# Antibody substitutions at the HigA-2 interface

The target is the bacterial antitoxin HigA-2.

Target sequence: MPITTEEVVAIRQQLNLSRSVFAMYLRTNTRTLENWEQGRATPNAQATTLIRLVERFPQTIEQLAALG

Starting antibody Fv, numbered sequentially along each chain: VH: EVQLVESGGGLVQPGGSLRLSCAASGLTIDDYNMSWVRQAPGKGLEWVSVFGNEGKKNNADSVKGRFTISRDNSKNTLYLQMNSLRAEDTAVYYCARNLMIGLMDVWGQGTTVTVSS VL: DIQMTQSPSSLSASVGDRVTITCRASQSIRFYLNWYQQKPGKAPKLLIYAADFLQSGVPSRFSGSGSGTDFTLTISSLQPEDFAIYYCQEVNYLKWKFTFGPGTKVDIK

Here is the predicted structure of the unmutated complex.
């Protein structure tokens, strides 16, 4: 399921998360997330799936943090 | 304990102005999206305004151009400036923390605004 | 703009009854639907979020279901403290607009 730049921003913002914190949970860096949010790049299929999981199941964030 | 306490309600004439405050304790309002919701006497809930933790904000169409939501982080307080008040603005006004946008998991007790001649 | 309706507008029920309240959106809202309970003179209390997740501290007799346009709140065995008004609420997280349904009043029979 494709994801728009507007959706990436909105999913992060609805969770009250900063870019740096959201990037950390998604196991990426802040610059990569900024590129997605500004339309300079698009998330690959795996990243898109992870963002969609976090959207539907917000507790996934805590599970990602726990994987170490 | 997380608490939200609204104040600043009162009686005001049509066309007047009023500023509502929502003082928070047990949470830092800078960390959360925050909303105002109102309830006219004997009526249902109506969302009024939201202030995002990063500064994005939006008002309901019914109050656009008349109400302004704001925040003072040093006082841990959310505000609603209400201008050009009308009779239909008469309501109890609640402040609410959004654990996620629109998801209002903590509510204040409300403050009453009466707009009447 | 999304219109929300609730059915029934009011109902009377006895302690122990199964109660079902429905909420309908004028267009699909996927799973972006919350349920609140409000007792007289009190602020609303969150019960259910994202259509079917039970909020922490809410009794397990409350449940939510549905997706798209049609949603249901169920109270499996009504308790005396459940007599209240129940509101659904849609969330447009892209435009930051929220619409409450008109409410369903649950009274003592």
């Amino acid at each position: 399921m494709p994801i728009t730049t507007e959706e990436v921003v909105a999913i992060r913002q609805q969770l009250n998360l900063s870019r740096s914190v959201f990037a950390m949970y998604l196991r990426t860096n802040t610059r990569t997330l900024e590129n997605w949010e500004q339309g300079r790049a698009t998330p690959n299929a795996q990243a898109t799936t992870l963002i969609r999981l976090v959207e539907r199941f917000p507790q996934t964030i805590e599970q990602l943090a726990a994987l170490g | 304990e997380v608490q939200l306490v609204e104040s600043g309600g009162g009686l005001v004439q049509p066309g007047g102005s009023l500023r509502l405050s929502c003082a928070a304790s047990g949470l830092t309002i800078d960390d959360y999206n925050m909303s105002w919701v109102r309830q006219a006497p004997g009526k249902g809930l109506e969302w009024v305004s939201v202030f995002g933790n990063e500064g994005k904000k939006n008002n309901a169409d019914s109050v656009k151009g008349r109400f302004t939501i704001s925040r003072d982080n040093s006082k841990n307080t959310l505000y609603l400036q209400m201008n050009s008040l009308r009779a239909e603005d008469t309501a109890v006004y609640y402040c609410a923390r959004n654990l996620m946008i629109g998801l209002m998991d903590v509510w204040g007790q409300g403050t009453t605004v009466t707009v009447s001649s | 703009d999304i219109q929300m309706t609730q059915s029934p507008s009011s109902l009377s029920a006895s302690v122990g009854d199964r109660v079902t309240i429905t909420c309908r959106a004028s267009q699909s809202i996927r799973f972006y639907l919350n349920w609140y309970q409000q007792k007289p003179g009190k602020a609303p209390k969150l019960l259910i979020y994202a259509a079917d997740f039970l909020q922490s501290g809410v009794p397990s007799r409350f449940s939510g279901s549905g997706s798209g346009t049609d949603f249901t709140l169920t109270i499996s065995s009504l308790q005396p403290e459940d007599f209240a008004i129940y509101y659904c609420q849609e969330v447009n997280y892209l435009k930051w607009k929220f619409t409450f349904g008109p409410g369903t009043k649950v009274d003592i029979k």

All structures and binding effects here are computed, and none has been tested experimentally.

## Contacts from both chains

Problem: What follows from combining VH p.Ile101Val with VL p.Tyr49Asn/p.Tyr93Phe/p.Leu94Arg?

Solution: Computed binding goes down sharply, and the starting design remains the working design. Originally, VH Ile101 grips target Gln14, VL Tyr93 hydrogen-bonds to target Glu55, and VL Leu94 rests against target Glu6 and Glu7. The candidate cannot be placed reliably on the target, and no single substitution can be blamed.

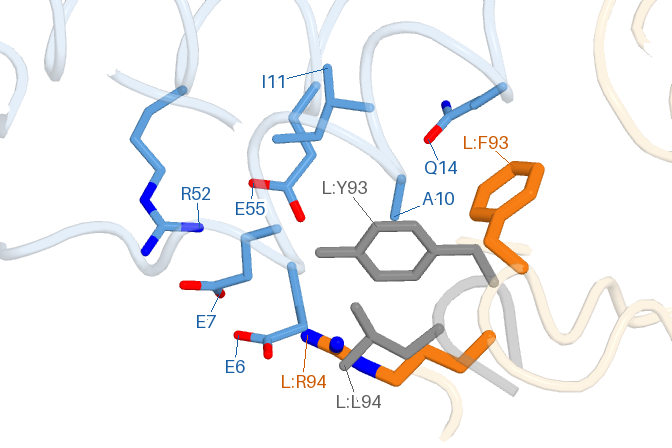
VL p.Tyr93Phe/p.Leu94Arg near target Glu6, Glu7, Gln14 and Glu55, with old side chains gray, new ones orange and target residues blue. Only one of the repeated predictions is pictured each time, with dashes for its possible hydrogen bonds; the description keeps to bonds found in a majority of the models.

Problem: How does VL p.Phe53Ile in CDR-L2 fare?

Solution: It is predicted to strengthen binding and joins the working design. Both side chains lie against target Phe57, and framework residue VL Tyr49 now also meets target Pro58. The smaller hydrophobic group may let this edge settle closer.

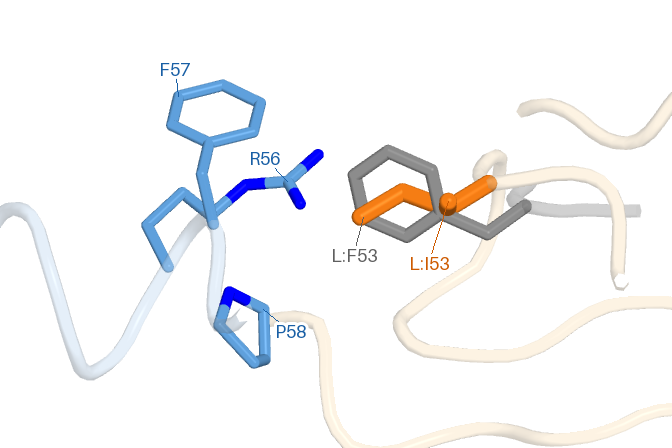
VL p.Phe53Ile beside target Arg56, Phe57 and Pro58.

Problem: What happens with VH p.Asn33Tyr/p.Asn53Ser plus VL p.Tyr49Asn/p.Asp52Asn?

Solution: The candidate scores far below the working design and is dropped. Both replaced VH asparagines had hydrogen-bonded to target Asn16, and those bonds vanish along with two from the CDR-H3 backbone, although VH Asp31 gains one. VL Asn49 loses target Pro58, while VL Asn52 offers target Arg56 a hydrogen bond in place of a salt bridge. Any of these losses could contribute.

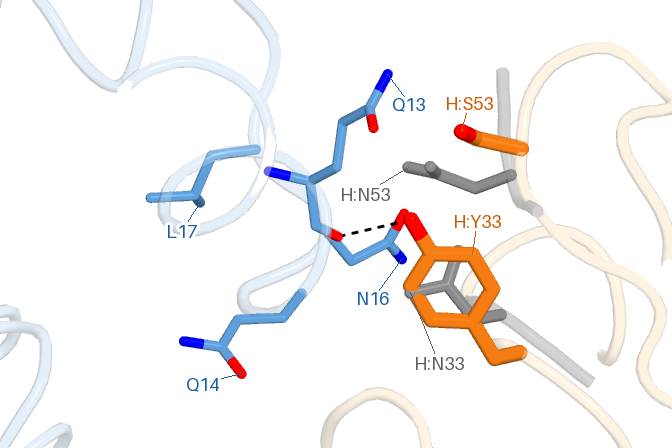
VH p.Asn33Tyr/p.Asn53Ser near target Gln13, Gln14, Asn16 and Leu17.

## The third loops and CDR-H1

Problem: Does VL p.Leu94Phe in CDR-L3 change anything?

Solution: It is predicted to be neutral, so leucine stays. The ring keeps leucine's contacts with target Glu6 and Glu7 and also reaches Ala10, but extra bulk against this helix apparently adds little.

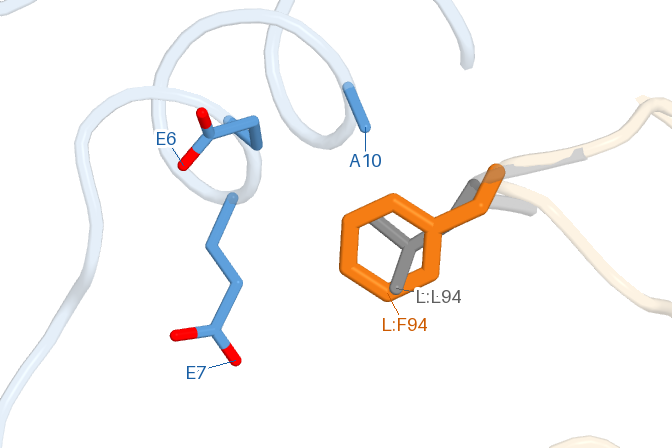
VL p.Leu94Phe beside target Glu6, Glu7 and Ala10.

Problem: What does VH p.Ile101Thr do in CDR-H3?

Solution: It is predicted to diminish binding and is set aside. Isoleucine nestles against target Gln14 and makes a backbone-to-backbone hydrogen bond with it, whereas threonine only grazes the target. Three hydrogen bonds to target Asn16 also disappear, suggesting that the larger nonpolar side chain helps seat VH.

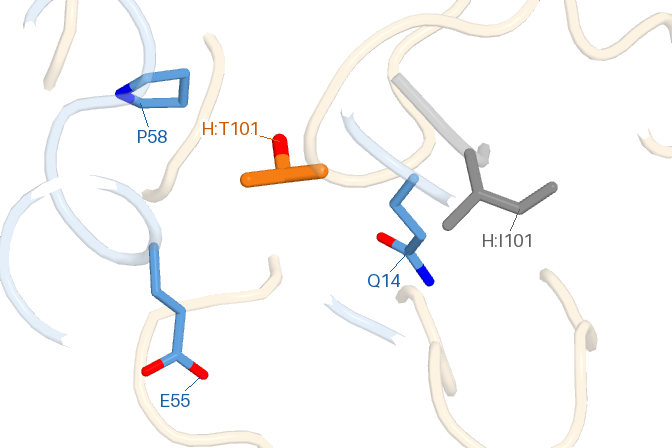
VH p.Ile101Thr near target Gln14, Glu55 and Pro58, with the old binder laid onto the new pose.

Problem: How does the interface respond to VL p.Tyr93Gly in CDR-L3?

Solution: Computed binding goes down, and tyrosine is retained. Its ring covers target Ala10, Ile11 and Gln14, and its hydroxyl bonds to target Glu55. Glycine leaves only faint contact, and VH loses part of its hold on target Asn16. This helix face probably needs a side chain to cover it.

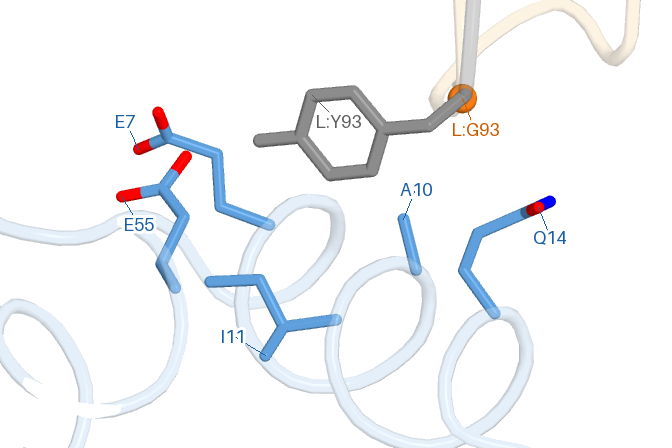
VL p.Tyr93Gly near target Ala10, Ile11, Gln14 and Glu55.

Problem: What comes of the charge reversal VH p.Asp31Lys in CDR-H1?

Solution: It is predicted to boost binding and is carried forward. Aspartate and lysine alike only brush target Asn16, so direct contacts do not explain the gain.

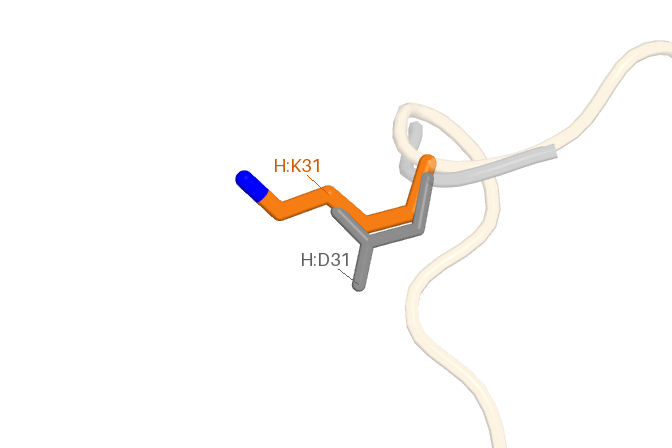
VH p.Asp31Lys, with no target residue close enough to be drawn.

Problem: What is the effect of VH p.Leu99Tyr in CDR-H3?

Solution: Computed binding holds about level, and the working design is unchanged. Leucine's backbone hydrogen bond to target Asn16 gives way to a bond from tyrosine to target Glu62. Elsewhere, VH gains bonds to target Gln13 and Gln14 but loses two more to Asn16, so the changes may cancel.

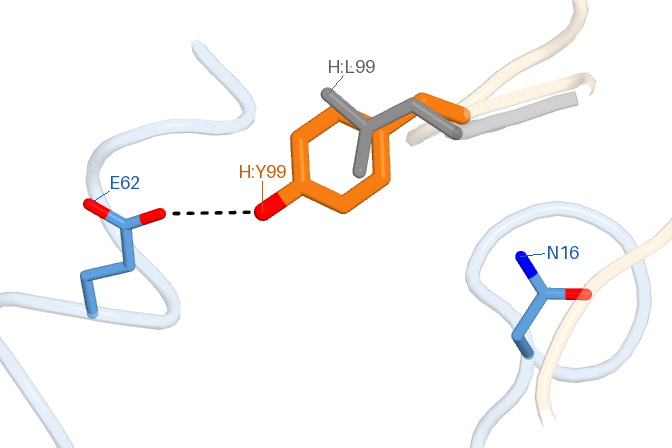
VH p.Leu99Tyr with target Asn16 and Glu62.

## The first and second loops

Problem: How does VL p.Tyr32Leu in CDR-L1 compare?

Solution: It scores below the working design and is not kept. Tyrosine leans on target Glu55 and hydrogen-bonds to both it and target Gln14. Leucine makes no lasting contact, probably because it lacks the reach and polar group these partners need.

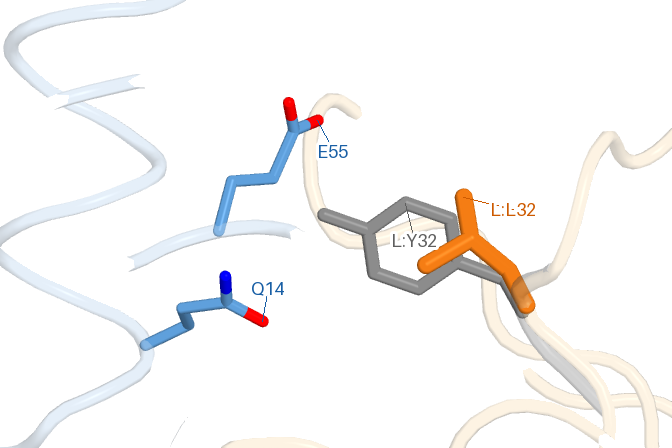
VL p.Tyr32Leu near target Gln14 and Glu55.

Problem: What does adding a hydroxyl through VL p.Phe31Tyr do to CDR-L1?

Solution: The substitution is predicted to be strongly deleterious, so phenylalanine stays. Either ring lies against target Glu55 and Arg56, leaving the size of the loss unexplained by the contacts.

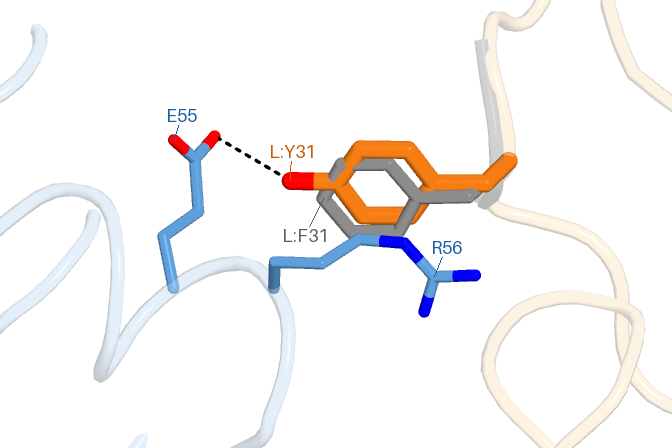
VL p.Phe31Tyr beside target Glu55 and Arg56.

Problem: What results from VL p.Asp52Trp in CDR-L2?

Solution: Computed binding goes down steeply, and the candidate is discarded. Aspartate forms a salt bridge with target Arg56, which tryptophan trades for contact with target Phe57. The charge pair seems worth more than added hydrophobic surface, consistent with the earlier candidate carrying VL Asn52.

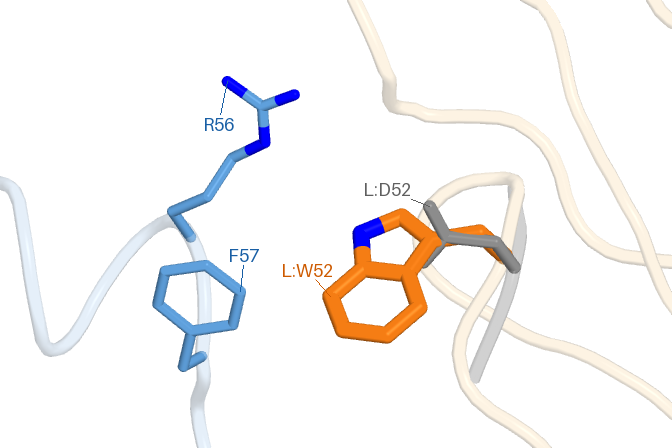
VL p.Asp52Trp beside target Arg56 and Phe57.

Problem: Does VH p.Lys56His in CDR-H2 matter?

Solution: It is predicted to weaken binding, so lysine remains. Lysine just reaches target Gln13, while histidine has no consistent contact, and VH Met100 slips off target Gln14. These small changes give no clear explanation.

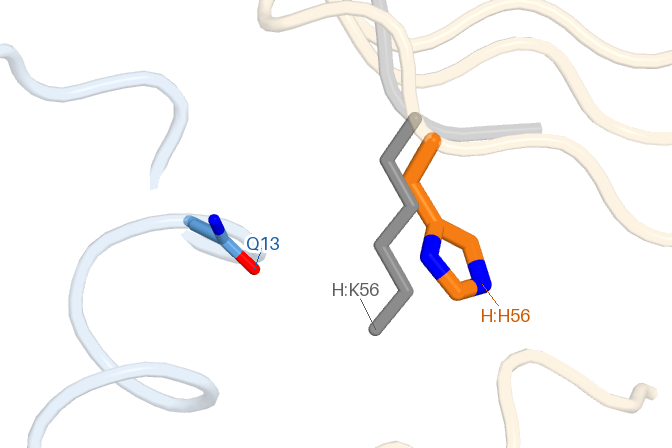
VH p.Lys56His near target Gln13.

Problem: How does an acidic side chain, VL p.Phe31Glu, fare in CDR-L1?

Solution: It scores far below the working design and is not adopted. Glutamate keeps phenylalanine's contact with target Arg56, without forming a salt bridge, and loses target Glu55, whose like charge may repel it. VH contacts also shift away from target Asn16. Since tyrosine does poorly too, this position appears to favor a wholly nonpolar ring.

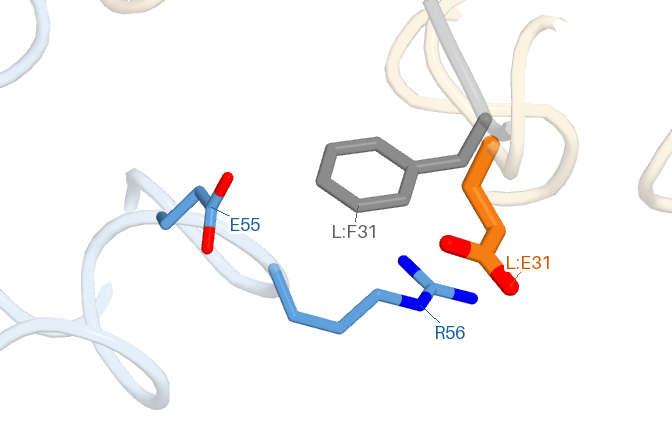
VL p.Phe31Glu beside target Glu55 and Arg56.

## Around target Gln14 and Glu55

Problem: What happens when VH p.Gly52Ala/p.Met100Tyr accompanies VL p.Tyr93Ile/p.Phe98Tyr?

Solution: The set is predicted to be beneficial and becomes the working design. VH Met100 had touched target Gln14, Leu15 and Pro58; tyrosine instead spans Pro58, Gln59 and Glu62, hydrogen-bonding to the last. VH position 52 makes no stable contact either way.

VL Ile93 gives up tyrosine's contacts with target Ile11 and Glu55, but still covers Ala10 and Gln14 and adds a backbone hydrogen bond to Gln14. VL Tyr98 bonds to that same glutamine, where phenylalanine had no lasting contact. Bonds to target Asn16 shift toward the backbone of VH Asp30 and Lys31. No one substitution can take the credit.

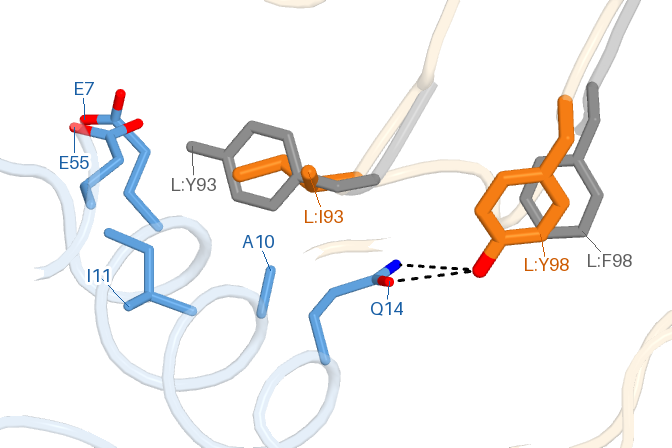
VL p.Tyr93Ile/p.Phe98Tyr near target Ala10, Ile11, Gln14 and Glu55.

Problem: What does VL p.Tyr32His do in CDR-L1?

Solution: Computed binding is essentially unchanged, and tyrosine stays. Histidine preserves both the packing and the hydrogen bond with target Glu55. Unlike leucine, either polar ring seems able to do this job.

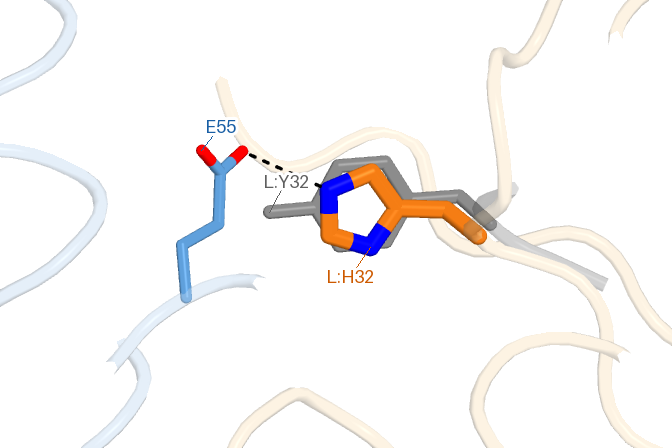
VL p.Tyr32His beside target Glu55.

## What HigA-2 asks of a binder

The best design carries VH p.Asp31Lys/p.Gly52Ala/p.Met100Tyr and VL p.Phe53Ile/p.Tyr93Ile/p.Phe98Tyr. Its predicted binding is far above that of the starting design, and its interface is modeled with confidence.

Final sequences: VH: EVQLVESGGGLVQPGGSLRLSCAASGLTIDKYNMSWVRQAPGKGLEWVSVFANEGKKNNADSVKGRFTISRDNSKNTLYLQMNSLRAEDTAVYYCARNLYIGLMDVWGQGTTVTVSS VL: DIQMTQSPSSLSASVGDRVTITCRASQSIRFYLNWYQQKPGKAPKLLIYAADILQSGVPSRFSGSGSGTDFTLTISSLQPEDFAIYYCQEVNILKWKYTFGPGTKVDIK

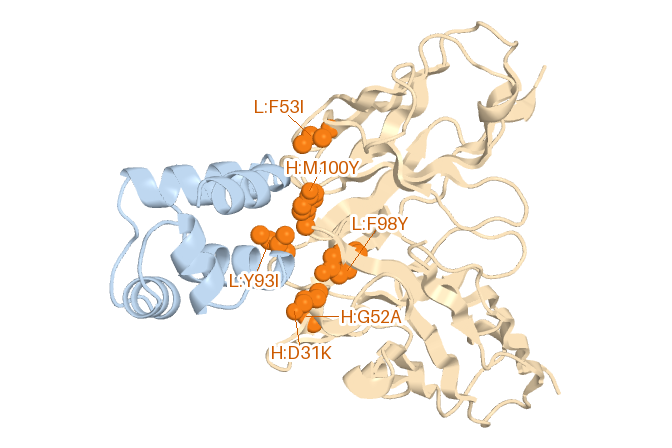
The final complex, with the target pale blue, the binder pale orange and side chains that differ from the start as orange spheres.

At target Glu55, Arg56 and Phe57, the predictions favor phenylalanine at VL 31, a hydrogen-bonding ring at VL 32, aspartate at VL 52 and isoleucine over phenylalanine at VL 53. Along the helix bearing target Ala10 and Gln14, they favor substantial hydrophobic side chains at VH 101 and VL 93.

Target Asn16 receives hydrogen bonds from the CDR-H1 backbone and VH Asn53, while target Arg12 pairs with VH Glu54. Tyrosines at VH 100 and VL 98 bond to target Glu62 and Gln14, though they are supported only as part of a set. Lysine is preferred at VH 31 and 56, for unclear reasons.

The models argue against a polar group at VL 31, leucine at VL 32, losing the salt bridge to target Arg56, or shrinking VH 101 to threonine or VL 93 to glycine. Larger rings at VL 94 and VH 99 bring no predicted advantage.